Target, a type II toxin-antitoxin system RelE/ParE family toxin from Rhodovulum sulfidophilum: MKIVRTKRYLKDLKRIRATEAEAEAVEQMIATNPEAGDVIQGLRGVRKIRFGLRNKGKSGGGRAIYFLMVNDDVAIMITAYMKKEQSDLTTTQRKAILKMLEDLHDD

Starting nanobody, numbered sequentially along its chain: QVKLQESGGGLVQPGESLTLSCAVSVRGVSPLLMGWYRQAPGKQREMVASILYDGVEIYLDSVKGRFTVSRDNTKNTVKLQMNSLKPEDTAIYYCNAVIFRGGAFGQYWGQGTQVTVSS

Backbone model:
């Protein structure tokens, strides 16, 4: 499976202080599992996968990656946010993801 | 209906260059991802180069520095500039696009164009 990183995703990884090794580990899990992550209702097939729970000596807030799986062949890394618990995306975050996708849809 | 039309394939000698072009016929939408795959006889199809709607380029390691992918979002065309061609680049090259249609993102393929590099 091919992993494609958007510019937004790369900027978000820096903002949430994700290391390259952490991002690659999550991307590898996605690449080897076509059912990776949880599908988010109302986001046109965008999936979420959490990471950062394996940080050494840390029990703080988690980080989440948001991605699109196109068949079993391509995963497109859309954005990443800090998540402290099981709460869903904020309204602002949902709107940002939808705006990104709306520029690409046929109407 | 989505149609992908490749052009630019042919027979060349090692070290020469070719430019592949693909027009993606789709109304009112920009493909999320466009690119090129190739398949040699007896081998699996592999991604050669792709370009995301935001301009991010992805290359197969063996073609980095020799091949350049580009896209024109006004015309929905993707091009592959292939320089310093080698016999191992011999394959059928397929245009590929990821497009949102019918409520989902899907992949669409061209019919392929032959590239042959022989001494």
């Amino acid at each position: 499976m091919k992993i494609v990183r958007t510019k937004r995703y790369l900027k978000d990884l820096k903002r949430i202080r994700a290391t390259e090794a952490e991002a690659e580990a999550v991307e590898q899990m996605i690449a080897t599992n076509p059912e990776a992550g949880d599908v988010i209702q109302g986001l046109r097939g965008v999936r979420k996968i959490r990471f950062g729970l394996r940080n050494k000596g840390k029990s703080g807030g988690g980080r989440a990656i948001y991605f699109l799986m196109v068949n079993d062949d391509v995963a497109i890394m859309i954005t990443a946010y800090m998540k402290k618990e099981q709460s869903d995306l904020t309204t602002t975050q949902r709107k940002a993801i939808l705006k990104m996708l709306e520029d690409l849809h046929d109407d | 209906q989505v149609k992908l039309q490749e052009s630019g394939g042919g027979l060349v000698q090692p070290g020469e260059s070719l430019t592949l072009s693909c027009a993606v016929s789709v109304r009112g939408v920009s493909p999320l991802l466009m690119g090129w795959y190739r398949q040699a006889p007896g081998k699996q199809r592999e991604m050669v180069a792709s370009i995301l709607y935001d301009g991010v380029e992805i290359y197969l390691d063996s073609v980095k520095g020799r091949f350049t992918v580009s896209r024109d979002n006004t015309k929905n065309t993707v091009k592959l500039q292939m320089n310093s061609l080698k016999p191992e680049d011999t394959a059928i090259y397929y245009c590929n696009a990821v497009i949102f249609r019918g409520g989902a993102f899907g992949q669409y393929w061209g019919q392929g164009t032959q590239v042959t590099v022989s001494s």

All structures and shifts in binding described here are computational predictions, and none has been confirmed by measurement.

## Design 1

Problem: What do Y53→W in the binder's CDR2 loop and F100→Y in CDR3 do?

Solution: Predicted binding is about the same, so the starting nanobody remains the current lead. W53 keeps tyrosine's contact with target L104 and adds T6 and I76, while Y100 holds target R44 but loses H105. The gain and loss may cancel.

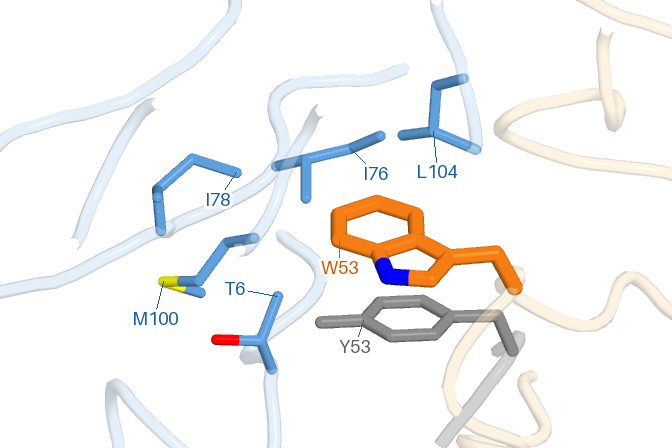
Y53→W near target T6, I76 and L104, with the old side chain gray, the new one orange and target residues blue. The close-ups each come from a single predicted structure, whose polar contacts are dashed; the text counts only contacts that most of the models share.

## Design 2

Problem: How does L33→Y in CDR1 fare with F100→L in CDR3?

Solution: This design is predicted to bind worse and is dropped. In the current lead, L33 grazes target V74, and F100 rests against target R44 and H105. The variant cannot be placed reliably, so contacts do not explain the loss.

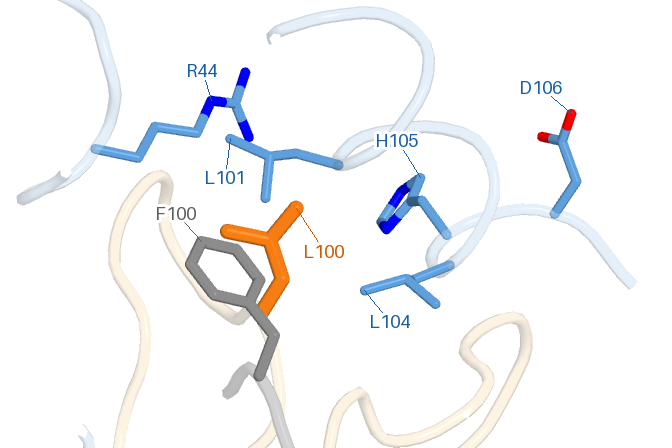
F100→L beside target R44 and H105.

## Design 3

Problem: What follows from V98→P and F105→W, both in CDR3?

Solution: The nanobody is predicted to bind better and becomes the current lead. P98 touches target V70, as valine did. W105 keeps target L68, trades L101 for V70 and hydrogen-bonds to the R44 backbone, while binder Q107 gains a bond to the target V70 backbone. Tryptophan's ring NH, which phenylalanine lacks, may help, though neither change is tested alone.

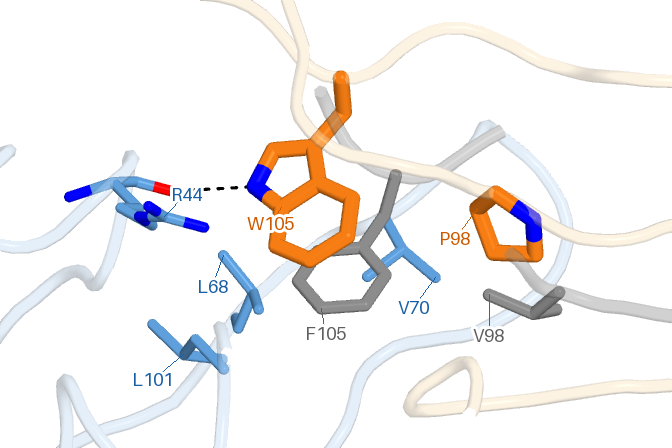
F105→W and V98→P with target R44, L68 and V70.

## Design 4

Problem: What happens with L33→Y in CDR1 and V56→D in CDR2?

Solution: The result is predicted to bind far more weakly, and the current lead stays. No dependable binding arrangement emerges. L33 had touched target V74, and V56 target V4 and K7, so added bulk or charge may disturb that packing.

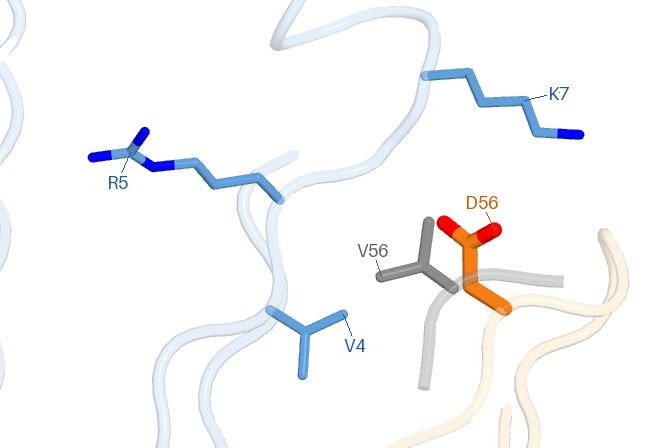
V56→D near target V4, R5 and K7.

## Design 5

Problem: Do S30→Y in CDR1 and Y59→K in CDR2 alter binding?

Solution: The prediction is essentially unchanged, and neither is kept. Like serine, Y30 only brushes target L104. K59 loses a backbone hydrogen bond to target K2, which suggests that this bond is dispensable.

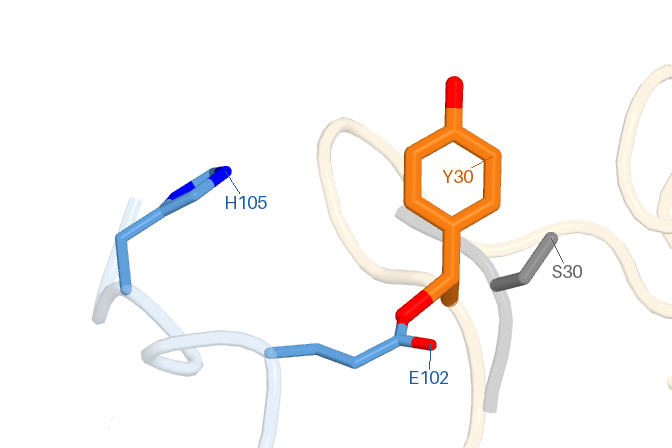
S30→Y with target E102 and H105.

## Design 6

Problem: What does L32→F in CDR1 do alone?

Solution: It gives a design predicted to bind more tightly, which becomes the current lead. Leucine touched only target I76, whereas phenylalanine also reaches L68, V70, M100 and L101. The larger ring probably fills this hydrophobic patch between strands and helix more fully.

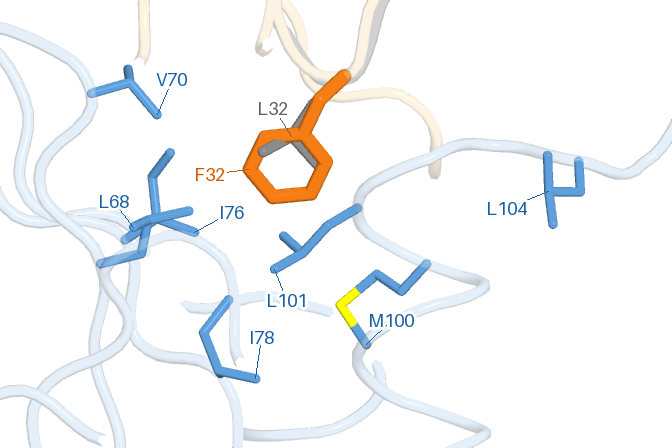
L32→F among target L68, V70, I76, M100 and L101.

## Design 7

Problem: What if the CDR1 reversal F32→L accompanies D54→E in CDR2?

Solution: Predicted binding holds about level, and the current lead stays. L32 retreats to target I76 alone. E54 adds packing against target T6 and still bonds to the K7 backbone, though its own backbone bond is lost. Glutamate may offset the missing ring.

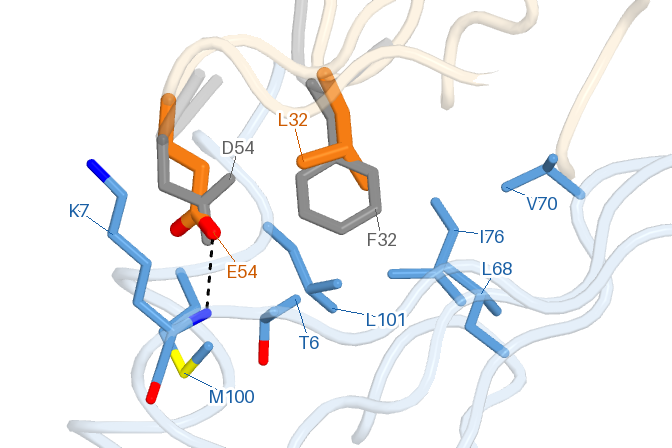
F32→L and D54→E with target T6, K7, I76 and M100.

## Design 8

Problem: How do I58→Q in CDR2 and W105→Y in CDR3 fare?

Solution: This variant is predicted to bind far worse and is discarded. Its position on the target is uncertain. Polar glutamine may suit target K2 and V4 less than isoleucine does, and tyrosine may miss tryptophan's bond to the target R44 backbone.

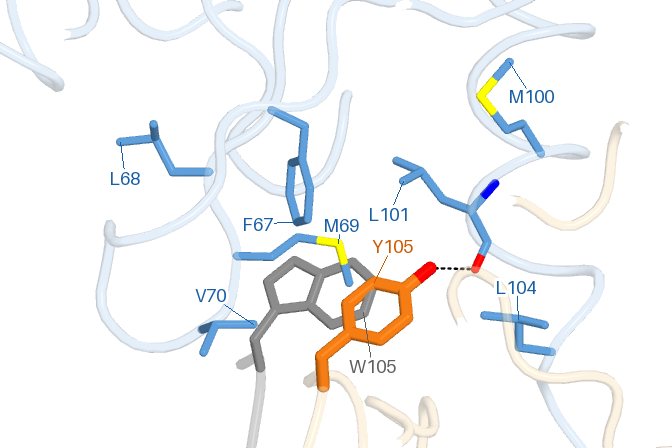
W105→Y near target L68, V70 and L101.

## Design 9

Problem: What is the effect of L33→V in CDR1?

Solution: The nanobody is predicted to bind more weakly, so leucine stays. The shorter valine meets target M69 instead of V74. Binder Y37 switches from target D73 to D72, and binder L52 loses target V4, suggesting that leucine helps keep the interface aligned.

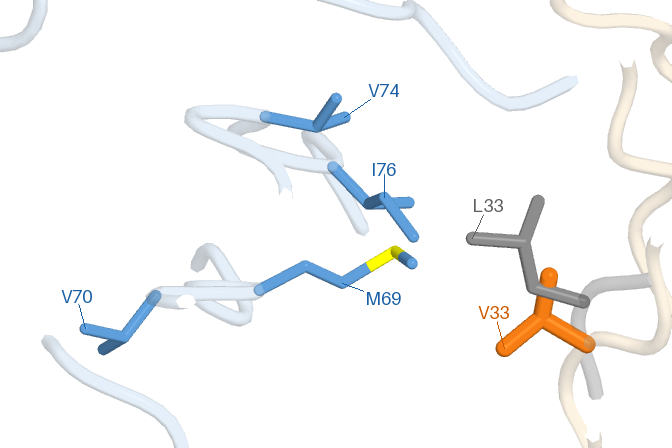
L33→V beside target M69 and V74.

## Design 10

Problem: What comes of D54→E, V56→R and E57→T together in CDR2?

Solution: The design is predicted to bind better and takes over as the current lead. E54 preserves the hydrogen bonds to target K7 and adds packing against T6. R56 gives up target V4, but bonds to the R5 backbone and lies against T6, K7 and L10. T57 only skims target V4, where glutamate had no stable contact. Longer reach at 54 and 56 plausibly helps, but the credit cannot be divided.

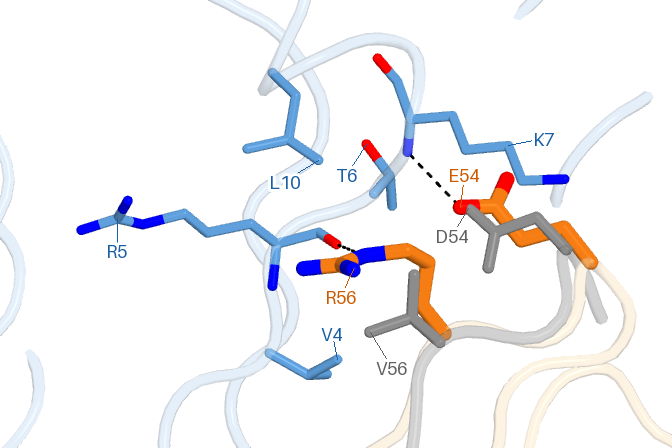
V56→R and D54→E with target R5, T6, K7 and L10.

## Design 11

Problem: How does CDR2 respond to L52→V and R56→V?

Solution: Predicted binding is far weaker, and both are dropped. Leucine sat against target V4, T6 and I76, whereas V52 hardly reaches V4 and I76. V56 touches target V4 and K7 but loses the R5 bond. Both side chains may be too short.

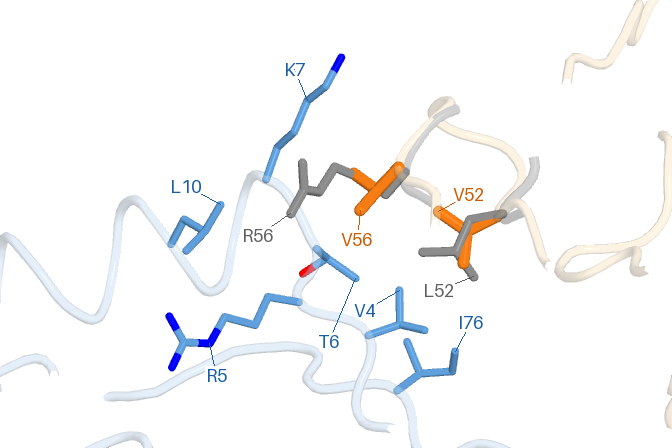
R56→V and L52→V near target V4, R5, K7 and I76.

## Design 12

Problem: What about P31→N in CDR1 with R56→I in CDR2?

Solution: The pair yields a design predicted to bind far worse, so the current lead stands. Proline grazed target D103, while N31 bonds to target E102. Of arginine's contacts, I56 retains only target T6. The binder shifts and its Y37 loses bonds to target N71 and D73, losses that probably outweigh the gains.

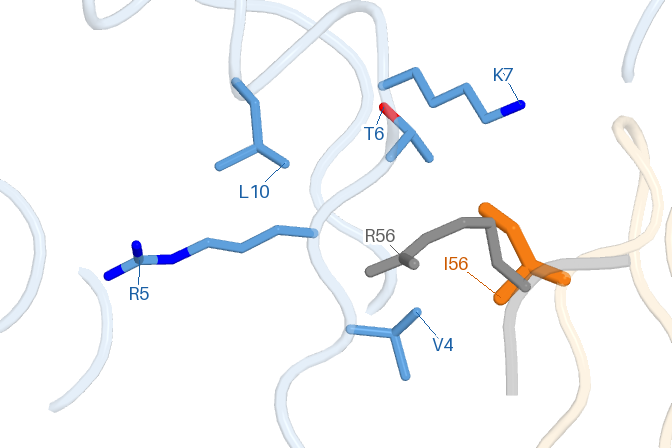
R56→I with target R5, T6, K7 and L10.

## Design 13

Problem: What do L52→F and I58→L do in CDR2?

Solution: Predicted to bind far more weakly, this design is set aside. L52 and I58 both met target V4, and their replacements cannot be modelled in place with confidence. Both remain hydrophobic, so shape may be the issue.

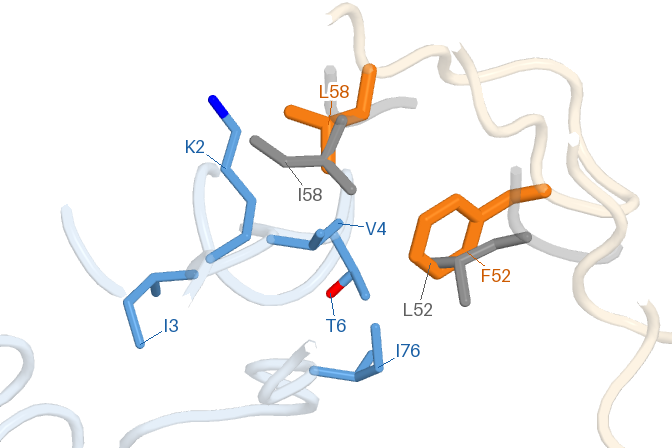
L52→F and I58→L near target K2, I3, V4 and I76.

## Design 14

Problem: How does F32→L in CDR1 combine with E54→G in CDR2?

Solution: The variant is predicted to bind far worse and is not kept. The binder moves, with L32 exchanging target M100 and L101 for L104, and G54 losing target T6 and K7. Flexible glycine may leave the loop unanchored.

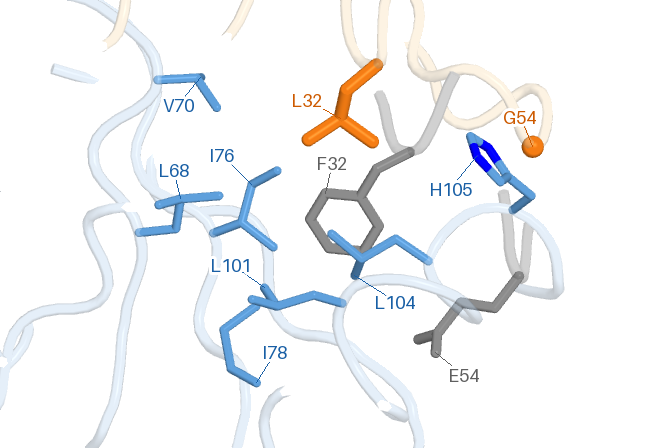
F32→L and E54→G with target I76, L101, L104 and H105.

## Design 15

Problem: What results from P31→N, L52→V and Q107→F, one in each CDR?

Solution: Far weaker binding is predicted, and all three are dropped. In the repositioned binder, N31 meets target L104 and V52 scarcely reaches target V4 and T6. F107 contacts target M69 and D72 but loses glutamine's bonds to V70 and N71. Binder Y37 also loses its bonds, so a disrupted polar network may contribute.

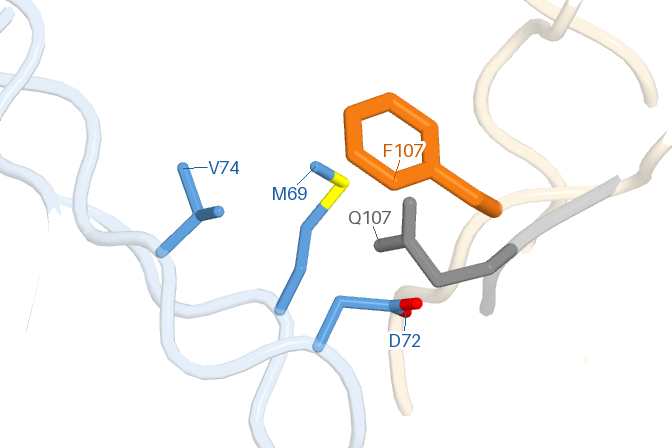
Q107→F near target M69, D72 and V74, with the old binder laid onto the new pose.

## Design 16

Problem: Where do E54→P and R56→K in CDR2 take the design?

Solution: It is predicted to bind far more weakly, leaving the current lead in place. P54, which lacks a backbone NH, makes no lasting contact. K56 keeps the bond to target R5 but not the packing against T6, K7 and L10, so that bond and a positive charge appear insufficient here.

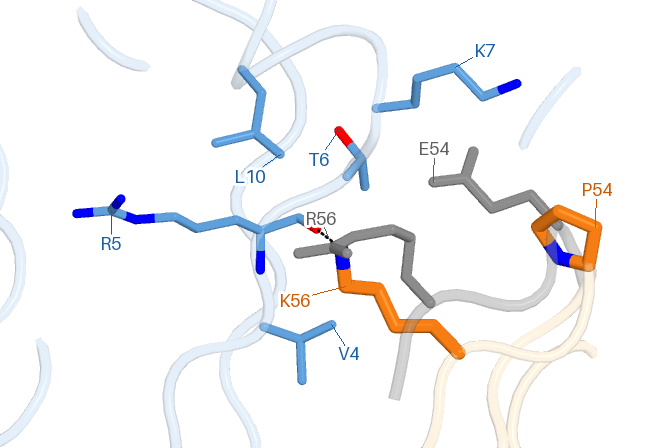
R56→K and E54→P with target R5, T6, K7 and L10.

## Design 17

Problem: What happens when R56→Y in CDR2 joins N96→Q and F100→Y in CDR3?

Solution: The design is predicted to bind far worse and is discarded. Y56 touches only target V4. Q96, like asparagine, just brushes target N71, whose bond to binder Y37 disappears. Y100 keeps target R44 and adds a backbone bond to D103. Losing arginine's contacts is a plausible cause, though not an isolated one.

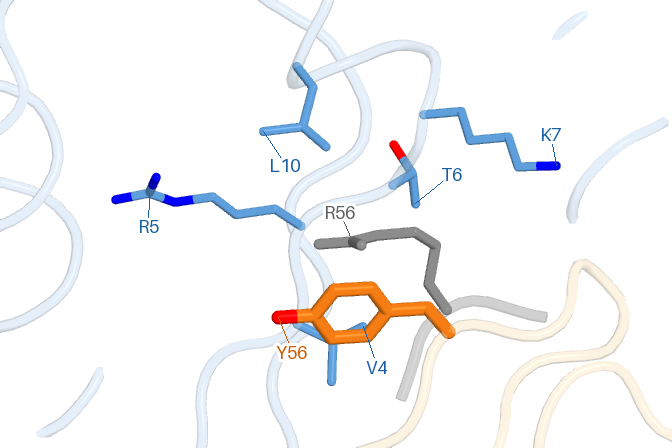
R56→Y beside target V4, R5 and K7.

## What does this target want from a binder?

Design 10 is the best overall and is predicted to bind far better than the start. It carries L32→F, D54→E, V56→R, E57→T, V98→P and F105→W.

Its sequence: QVKLQESGGGLVQPGESLTLSCAVSVRGVSPFLMGWYRQAPGKQREMVASILYEGRTIYLDSVKGRFTVSRDNTKNTVKLQMNSLKPEDTAIYYCNAPIFRGGAWGQYWGQGTQVTVSS

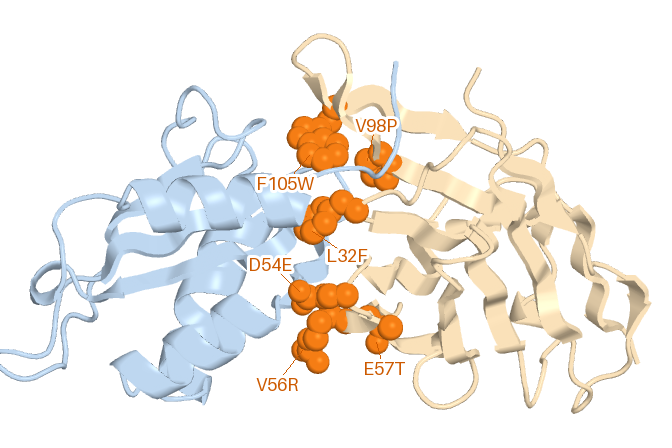
The final complex, with the target pale blue, the binder pale orange and side chains that differ from the start as orange spheres.

The predictions favor large aromatic side chains on the target's hydrophobic patch. Binder F32 covers target I76, M100 and L101, while binder W105 covers target L68 and V70 and bonds to the R44 backbone. Binder P98 also sits against target V70.

Along target K2 to L10, they favor aliphatic binder residues at L52 and I58, and long, hydrogen-bonding ones at E54 and R56. Binder L33 suits target V74, and the polar binder residues Y37 and Q107 suit the target loop from V70 to D73.

They argue against shortening binder L33. On evidence from combined changes only, they also disfavor tyrosine at 33 or 105, resizing L52, glycine or proline at 54, and replacing R56, I58 or Q107.